# Helices and a Loop Against a HhH-GPD Domain: Worked Steps in Binder Design

The target is the HhH-GPD domain-containing protein from Rhodothermales bacterium.

Target sequence: MGGLARLIDNKVQHGAATLDEGADQLLESDGNALLIGILLDQRIKAEMAFTGPLKMRQRLGHLDMRKISKMDLEKLQDVFREKPAVHSFANMMAGRVQELAQTLVDEYKGDGANLWSDGSDLKTIQKRLGKIKGFGPSKCAMVGDALDLFGHRSF

Starting binder: SSEIDRLKDEIEVEKDPARLEELFDQLEDELAKEIDANAGDDPKVDALYDMGHRILERMGKAREAQQ

Modelled complex:
Amino acid sequence: MGGLARLIDNKVQHGAATLDEGADQLLESDGNALLIGILLDQRIKAEMAFTGPLKMRQRLGHLDMRKISKMDLEKLQDVFREKPAVHSFANMMAGRVQELAQTLVDEYKGDGANLWSDGSDLKTIQKRLGKIKGFGPSKCAMVGDALDLFGHRSF
Amino acid sequence: SSEIDRLKDEIEVEKDPARLEELFDQLEDELAKEIDANAGDDPKVDALYDMGHRILERMGKAREAQQ
């Protein structure tokens, strides 16, 4: 069973999907944080992936897609490597998050919530997500449940 | 790819922690390119991430043995 199922169980058992109430709150309130969590959910525990956006916000002082997209990559990689690391593939994932940030700036006015906030059905949202680098079929398949878990949309 | 294979071989025999970090950084770069080239092929992408993950596990065990 996938890491999203574990996040759902965590919320039931412990009151927080990521086991960190601050991380849950960020994911519930910020569509950019949610997309970053989904992107980072690769070969690490889902709790670590979905807590990554909070680590970023704490270390950067913001989670602004325009600032992240323009940031020196080596400095963003340093943010990801600071202990506890955002991801085991810190250098690679810093780059992928920066590319996501640029796509969100270019196509979604810097706000990931624009992928789903117009009322579009799940298939449409999945198609939009699949056009973004780093989101293959598996990540697209999970997006509906992730949106539901964190209170953005229900399907 | 041949570059990924070369880096895997070098990492396997390297004992210097600083050099291992440099080699893994290079491997990450090459894996990123290969993952991009196989976008949409989830089994292939997952296999590439798995390869990197297993190398990280071996490196972590080597670091622990040196402590």

The structures here are computed, and so are the changes in binding, which come from a model's scoring of predicted interfaces; nothing has been measured.

## Helix 2 and the loop that follows it

Step 1. The starting design is the current lead. On the binder's helix 2, F24->V and E28->V are made together with D42->T in the loop before helix 3. What happens to binding?

Prediction: the combination is damaging, by a plain margin, and the lead stays as it is. In the lead, F24 lies against the target's F89, while E28 touches target F89, N91 and M92 and hydrogen-bonds to the backbone of N91 and M92. D42 contacts target P137 and S138. After the edits, V28 keeps only F89, and V24 and T42 hold nothing steadily. The binder also shifts, gaining a salt bridge from E21 to target K83 but losing others. A likely reason is that valine cannot replace the hydrogen bonds of E28, though the three edits are not separated.

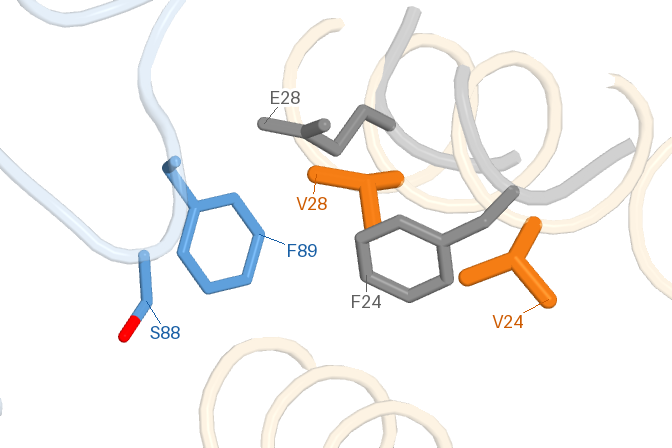
Close-up of E28->V and F24->V near target S88 and F89, with the old binder laid onto the new pose; old side chains are gray, new ones orange and target residues blue. These views use one predicted model apiece and draw its polar contacts as dashes; the text counts only contacts that most of the models share.

Step 2. From the same lead, the edits are E28->A on helix 2, D36->R in the loop after it, and D42->F further along that loop. Does the target accept them?

Prediction: the predicted effect is strongly negative, and the edits are dropped. The model no longer finds a dependable placement for the binder, so there are no new contacts to read. What is at stake is clear from the lead: E28 hydrogen-bonds to the target backbone, D36 forms salt bridges with target R96 and K133, and D42 bonds to target S138. Arginine at 36 would put positive charge beside two positive residues, a probable source of repulsion. How much each edit contributes remains unknown.

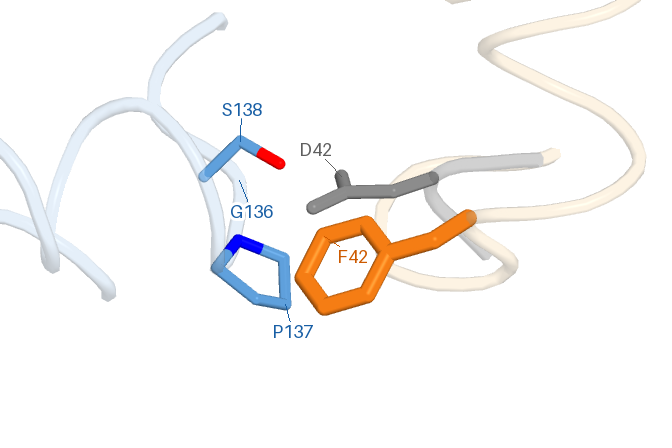
Close-up of D42->F near target G136, P137 and S138, with the variant laid onto the earlier design's pose.

Step 3. A single edit, A32->S, is made near the end of helix 2. What does one added hydroxyl do?

Prediction: it is advantageous, by a plain margin, and S32 joins the current lead. A32 already rests against the target's M92, and its backbone hydrogen-bonds to target R96. S32 keeps both contacts and adds a side-chain hydrogen bond to R96. Since this edit stands alone, the gain belongs to it. The inference is that a small polar side chain fits here and finds a partner without disturbing its neighbors.

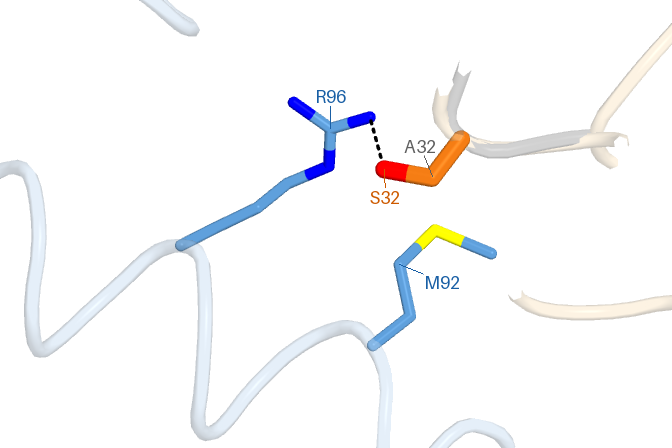
Close-up of A32->S with target M92 and R96.

## Helix 2 and helix 3 around F89

Step 4. Now D25->N and E28->D on helix 2 are combined with Y49->F on helix 3. Is this set of close relatives an improvement?

Prediction: yes, the set is advantageous by a plain margin, and all three edits are carried forward. D28 still touches target F89 and N91, and its side chain now hydrogen-bonds to the backbone of A90, N91 and M92. At 25, a side-chain bond to target N91 gives way to one from the binder's backbone. F49 loses the tyrosine's hydrogen bond to target R96 but still lies against Q42, F89 and M92, and adds R43. S32 also loses its bonds to R96, while E21 gains a salt bridge with target K83. One plausible reading is that an acid at 28 suits the exposed backbone of the target, but the gain cannot be assigned to any one edit.

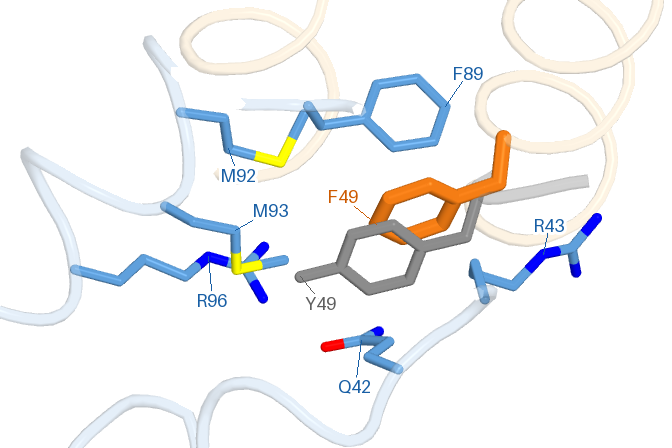
Close-up of Y49->F with target Q42, R43, F89, M92, M93 and R96.

Step 5. On helix 3, D50->M and L56->F are tried together. Can larger hydrophobic side chains serve here?

Prediction: the pair is damaging, to a plain degree, and the lead is kept. D50 holds a salt bridge with the target's R43; M50 only lies against it. L56 touches target F89, whereas F56 moves to S88, and H53 loses its own contact with F89. The likeliest cost is charge, since methionine cannot pair with arginine as aspartate does. The share due to L56->F is unresolved.

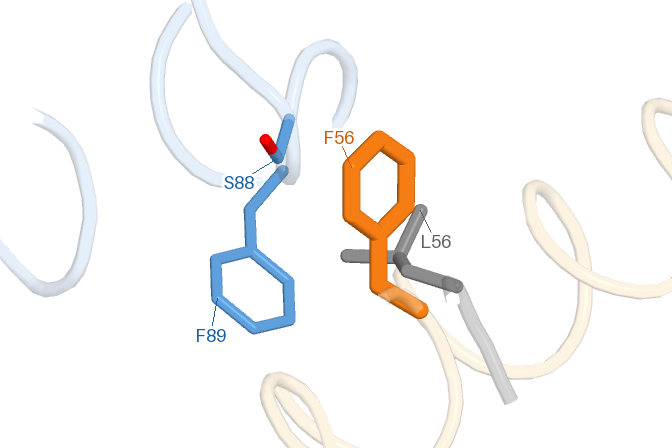
Close-up of L56->F with target S88 and F89.

Step 6. Two large aromatics go onto helix 2: D28->F and S32->W. Does more ring surface help?

Prediction: the effect is strongly negative, and neither edit is kept. The model gives no dependable placement for this variant. In the lead, D28 hydrogen-bonds to the target backbone at A90, N91 and M92, and S32 lies against M92. Phenylalanine cannot make the bonds of D28, and tryptophan is far bulkier than serine. Either change could be at fault, and the pair does not say which.

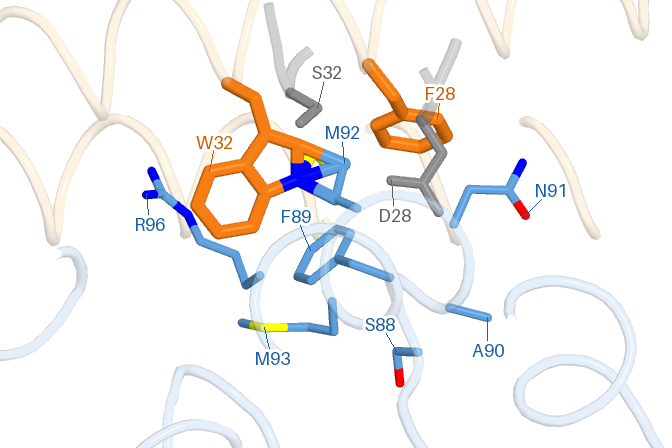
Close-up of D28->F and S32->W with target S88, F89, A90, N91, M92, M93 and R96.

## The R43 side of helix 3

Step 7. One edit, D46->S, is made near the start of helix 3. Does the binder miss the acid?

Prediction: hardly at all; the edit is tolerated, with binding about level, and the lead stands. D46 has only slight contact with the target's R43 in the lead, while S46 hydrogen-bonds to it. D36 also regains a salt bridge with target R96. A fair inference is that a small polar group can stand in for the charge at 46, although the extra contacts bring no predicted gain.

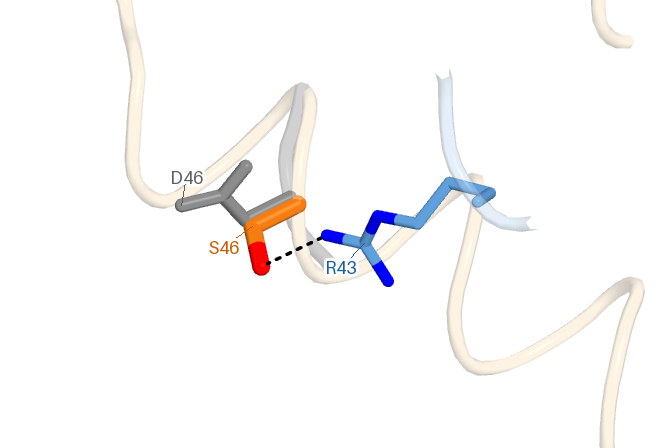
Close-up of D46->S with target R43.

Step 8. N25->E on helix 2 joins F49->Y and G52->A on helix 3. What becomes of the interface?

Prediction: the three together are strongly damaging, and the lead is unchanged. The binder loses its dependable placement. Before the edits, the backbone of N25 bonds to target N91, F49 lies against target Q42, R43, F89 and M92, and G52 is only slightly in contact with F89. E25 adds a negative charge and Y49 a hydroxyl, but tyrosine is also present in the starting design, so it is not ruled out by itself. The contacts cannot show which edit, or which pairing, does the harm.

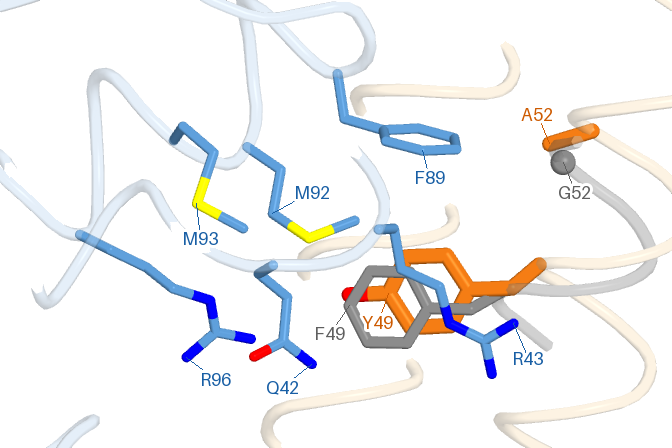
Close-up of F49->Y and G52->A with target Q42, R43, F89, M92, M93 and R96.

## Helix 2 facing F89, N91 and M92

Step 9. L31->Y is made alone on helix 2. Is a large aromatic welcome beside the target's F89 and M92?

Prediction: it is strongly damaging, and L31 stays. Leucine has only light contact with these two residues, and Y31 does settle against F89. Elsewhere, D36 loses its salt bridge with target K133, H53 leaves target R43, and the binder's R63 comes close to K83, which is also positive. The probable cause is size: the bigger side chain gains one contact while its surroundings rearrange for the worse.

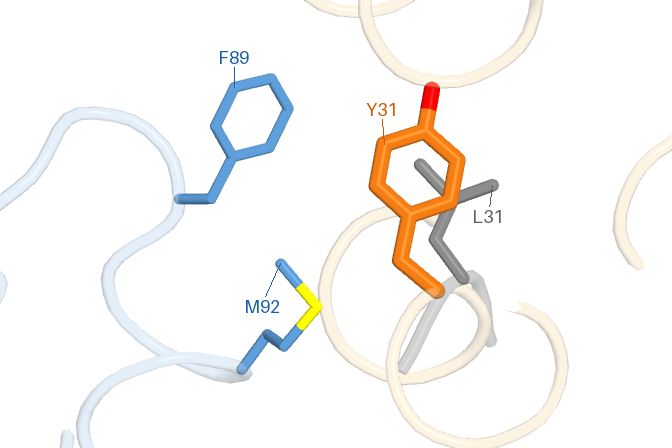
Close-up of L31->Y with target F89 and M92.

Step 10. D28->G removes a whole side chain from the middle of helix 2. How much does that side chain matter?

Prediction: a great deal; the edit is strongly damaging and is not kept. D28 touches target F89 and N91 and hydrogen-bonds to the backbone of A90, N91 and M92. G28 retains only a faint contact with M92. The E21 salt bridge to K83 and the bonds from N25 and D29 to target N91 disappear too. S32 and D36 regain contacts with R96, but these do not compensate. As the only edit, this ties the loss to position 28: glycine has no side chain with which to bond.

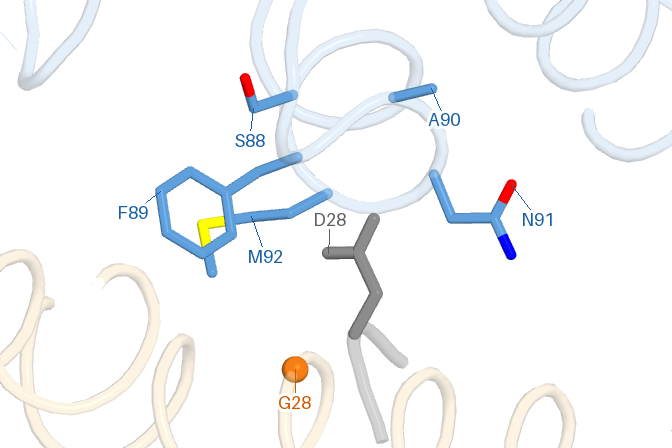
Close-up of D28->G with target S88, F89, A90, N91 and M92.

## Partners for R43 and K83

Step 11. A18->D, at the start of helix 2, is paired with D46->T on helix 3. Does the pair change anything?

Prediction: it is advantageous, by a plain margin, and both edits enter the current lead. Neither A18 nor D18 makes steady contact with the target. T46 hydrogen-bonds to target R43, where D46 has little contact, and L56 now also touches S88. The bond to R43 may help, yet S46 makes one in step 7 without a gain. The contacts therefore leave the improvement only partly explained, and the pair must share the credit.

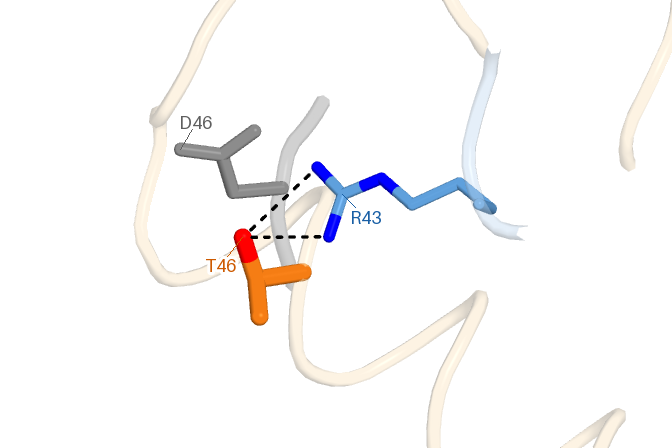
Close-up of D46->T with target R43.

Step 12. E21->D on helix 2 keeps the charge and shortens the side chain. Is the shorter acid good enough?

Prediction: no, the effect is strongly negative, and E21 remains. Yet D21 still forms the salt bridge with the target's K83, and the only recorded loss is H53's contact with target F89. Aspartate's shorter reach may strain the arrangement, but the contacts do not account for so large a drop.

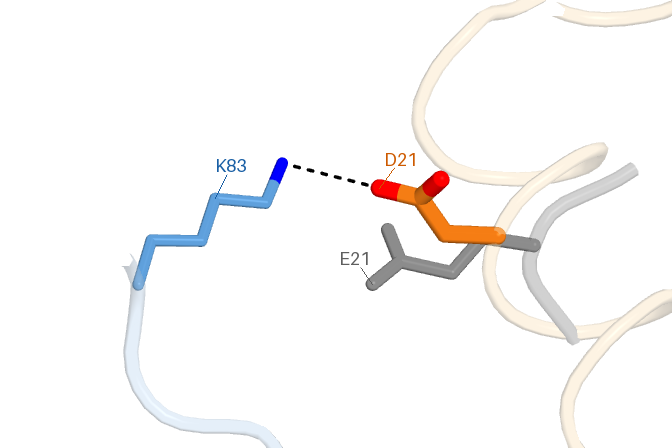
Close-up of E21->D with target K83.

Step 13. L31->I on helix 2 is combined with T46->D on helix 3, which restores the original acid. Does binding move?

Prediction: barely; the pair is tolerated at about the same level, and the lead is retained. I31 lies against target M92. D46 forms a salt bridge with target R43, and its backbone also bonds there, replacing T46's side-chain bond. L56 loses S88. Isoleucine is close to leucine in size and polarity, which probably explains why 31 accepts it, though opposing effects within the pair could be hidden.

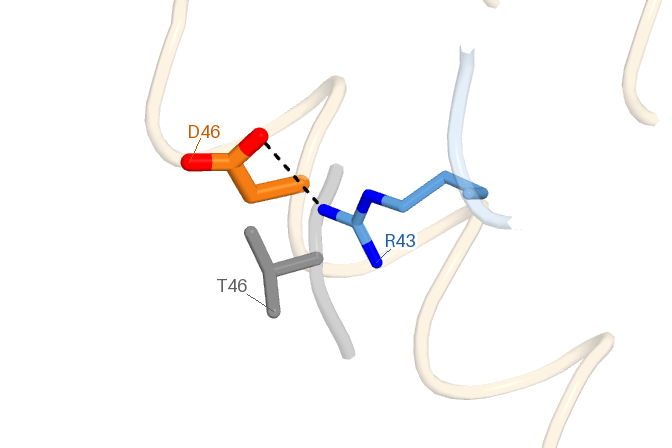
Close-up of T46->D with target R43.

## Helix 3 and F24 around F89

Step 14. S1->M at the binder's first residue accompanies H53->I on helix 3. Can isoleucine replace histidine?

Prediction: the pair is damaging, to a plain degree, and is set aside. Position 1 has no steady target contact before or after. H53 hydrogen-bonds to the backbone of target R43 and lies against F89; I53 keeps only F89. The lost hydrogen bond is a possible cost, but S1->M is not tested separately.

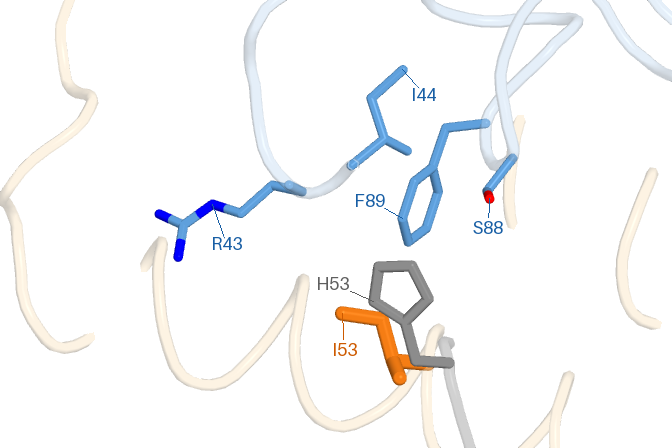
Close-up of H53->I with target R43, I44, S88 and F89.

Step 15. D36->S in the loop is made with F49->V on helix 3. What if both side chains shrink?

Prediction: the result is strongly damaging, and the lead holds. F49 lies against target R43, F89 and M92; V49 loses M92. S36 lacks the negative charge that D36 holds near target R96. N25 also loses its backbone bond to N91. Valine's smaller, non-aromatic side chain probably covers this patch less well, but the two edits are not separated.

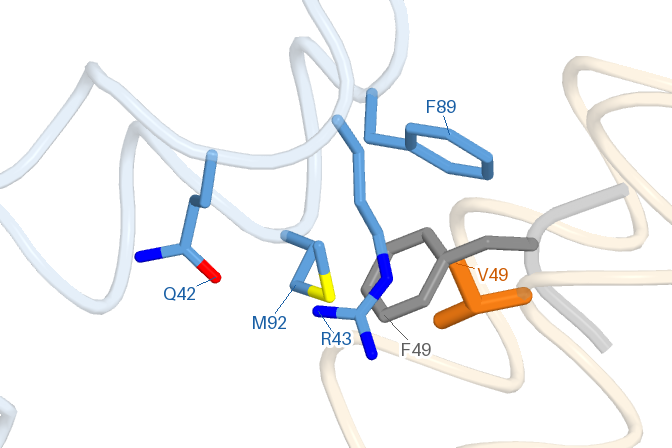
Close-up of F49->V with target Q42, R43, F89 and M92.

Step 16. F24->W is made alone on helix 2. Does a larger ring system improve the contact with target F89?

Prediction: it is tolerated, with no real change, so F24 stays. Both side chains lie against the target's F89. The simplest inference is that one aromatic substitutes for another here, and the added size earns nothing.

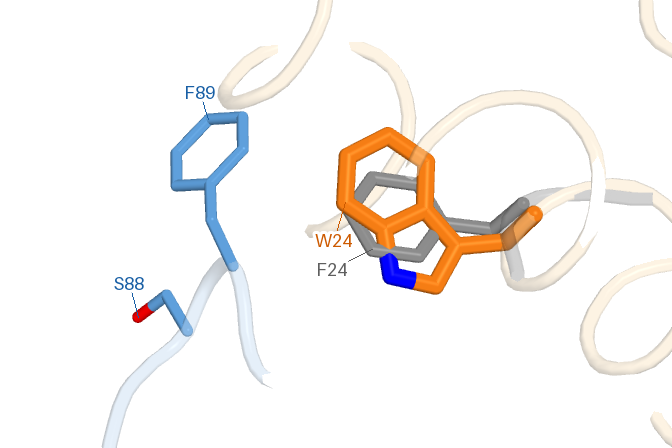
Close-up of F24->W with target S88 and F89.

Step 17. F24->W returns, now with T46->D and H53->V on helix 3. Do the three add up to something?

Prediction: they leave binding about where it is, and the lead is not replaced. W24 touches F89 and hydrogen-bonds to the backbone of target S88. D46 forms a salt bridge with target R43. V53 lies against R43 and F89 but lacks histidine's hydrogen bond. The new polar contacts may offset that loss, so the histidine's bond looks useful rather than essential.

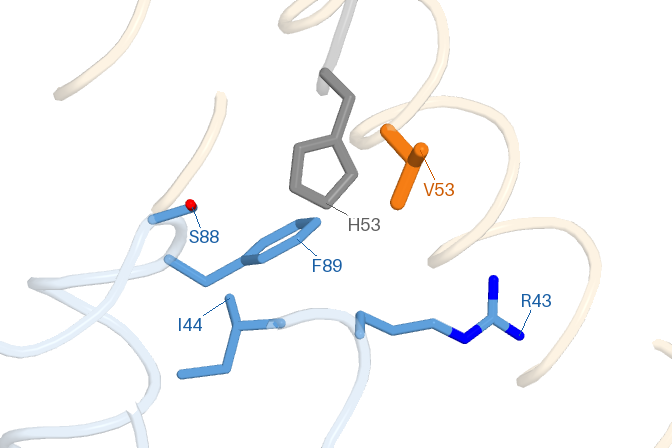
Close-up of H53->V with target R43, I44, S88 and F89.

The overall best is the lead set at step 11, predicted to bind far better than the starting design.

Final design: SSEIDRLKDEIEVEKDPDRLEELFNQLDDELSKEIDANAGDDPKVTALFDMGHRILERMGKAREAQQ

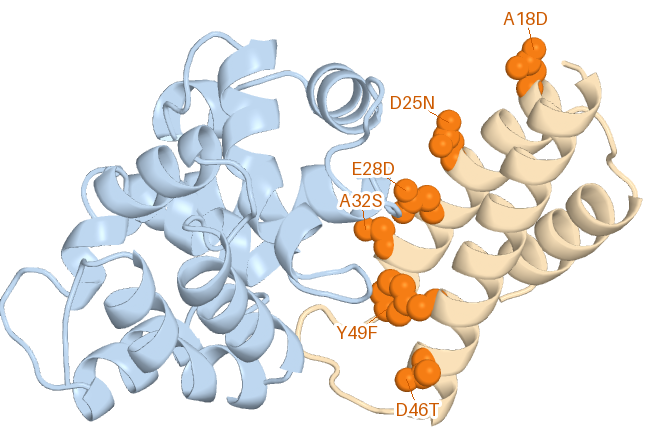
The whole final complex, with the target pale blue, the binder pale orange and the side chains that differ from the start shown as orange spheres.

## What this target wants from a binder

The predictions favor an acid at 28 above all: its side chain reaches the target backbone from A90 to M92, and glycine alone there is strongly damaging. Aspartate arrives with a gain, but in company. At 21, keep glutamate opposite K83; even aspartate is costly. At 32, serine beats alanine beside M92.

Around F89, an aromatic suits 24, where phenylalanine and tryptophan score alike. Phenylalanine at 49 belongs to the best design, and the smaller valine appears only in a damaging pair. Leucine suits 31; tyrosine is harmful, while isoleucine is tolerated in a pair.

R43 accepts a small polar or acidic partner at 46. An acid at 50 also fits its charge, though D50->M is tested only alongside L56->F. Histidine at 53 is a sound choice but not a strict need. Near R96 and K133, an acid at 36 makes sense by charge, and both replacements fall in strongly damaging sets.

What to avoid is losing the polar side chain at 28, placing positive charge near R96 and K133, and assuming that bulk helps where a small side chain already fits.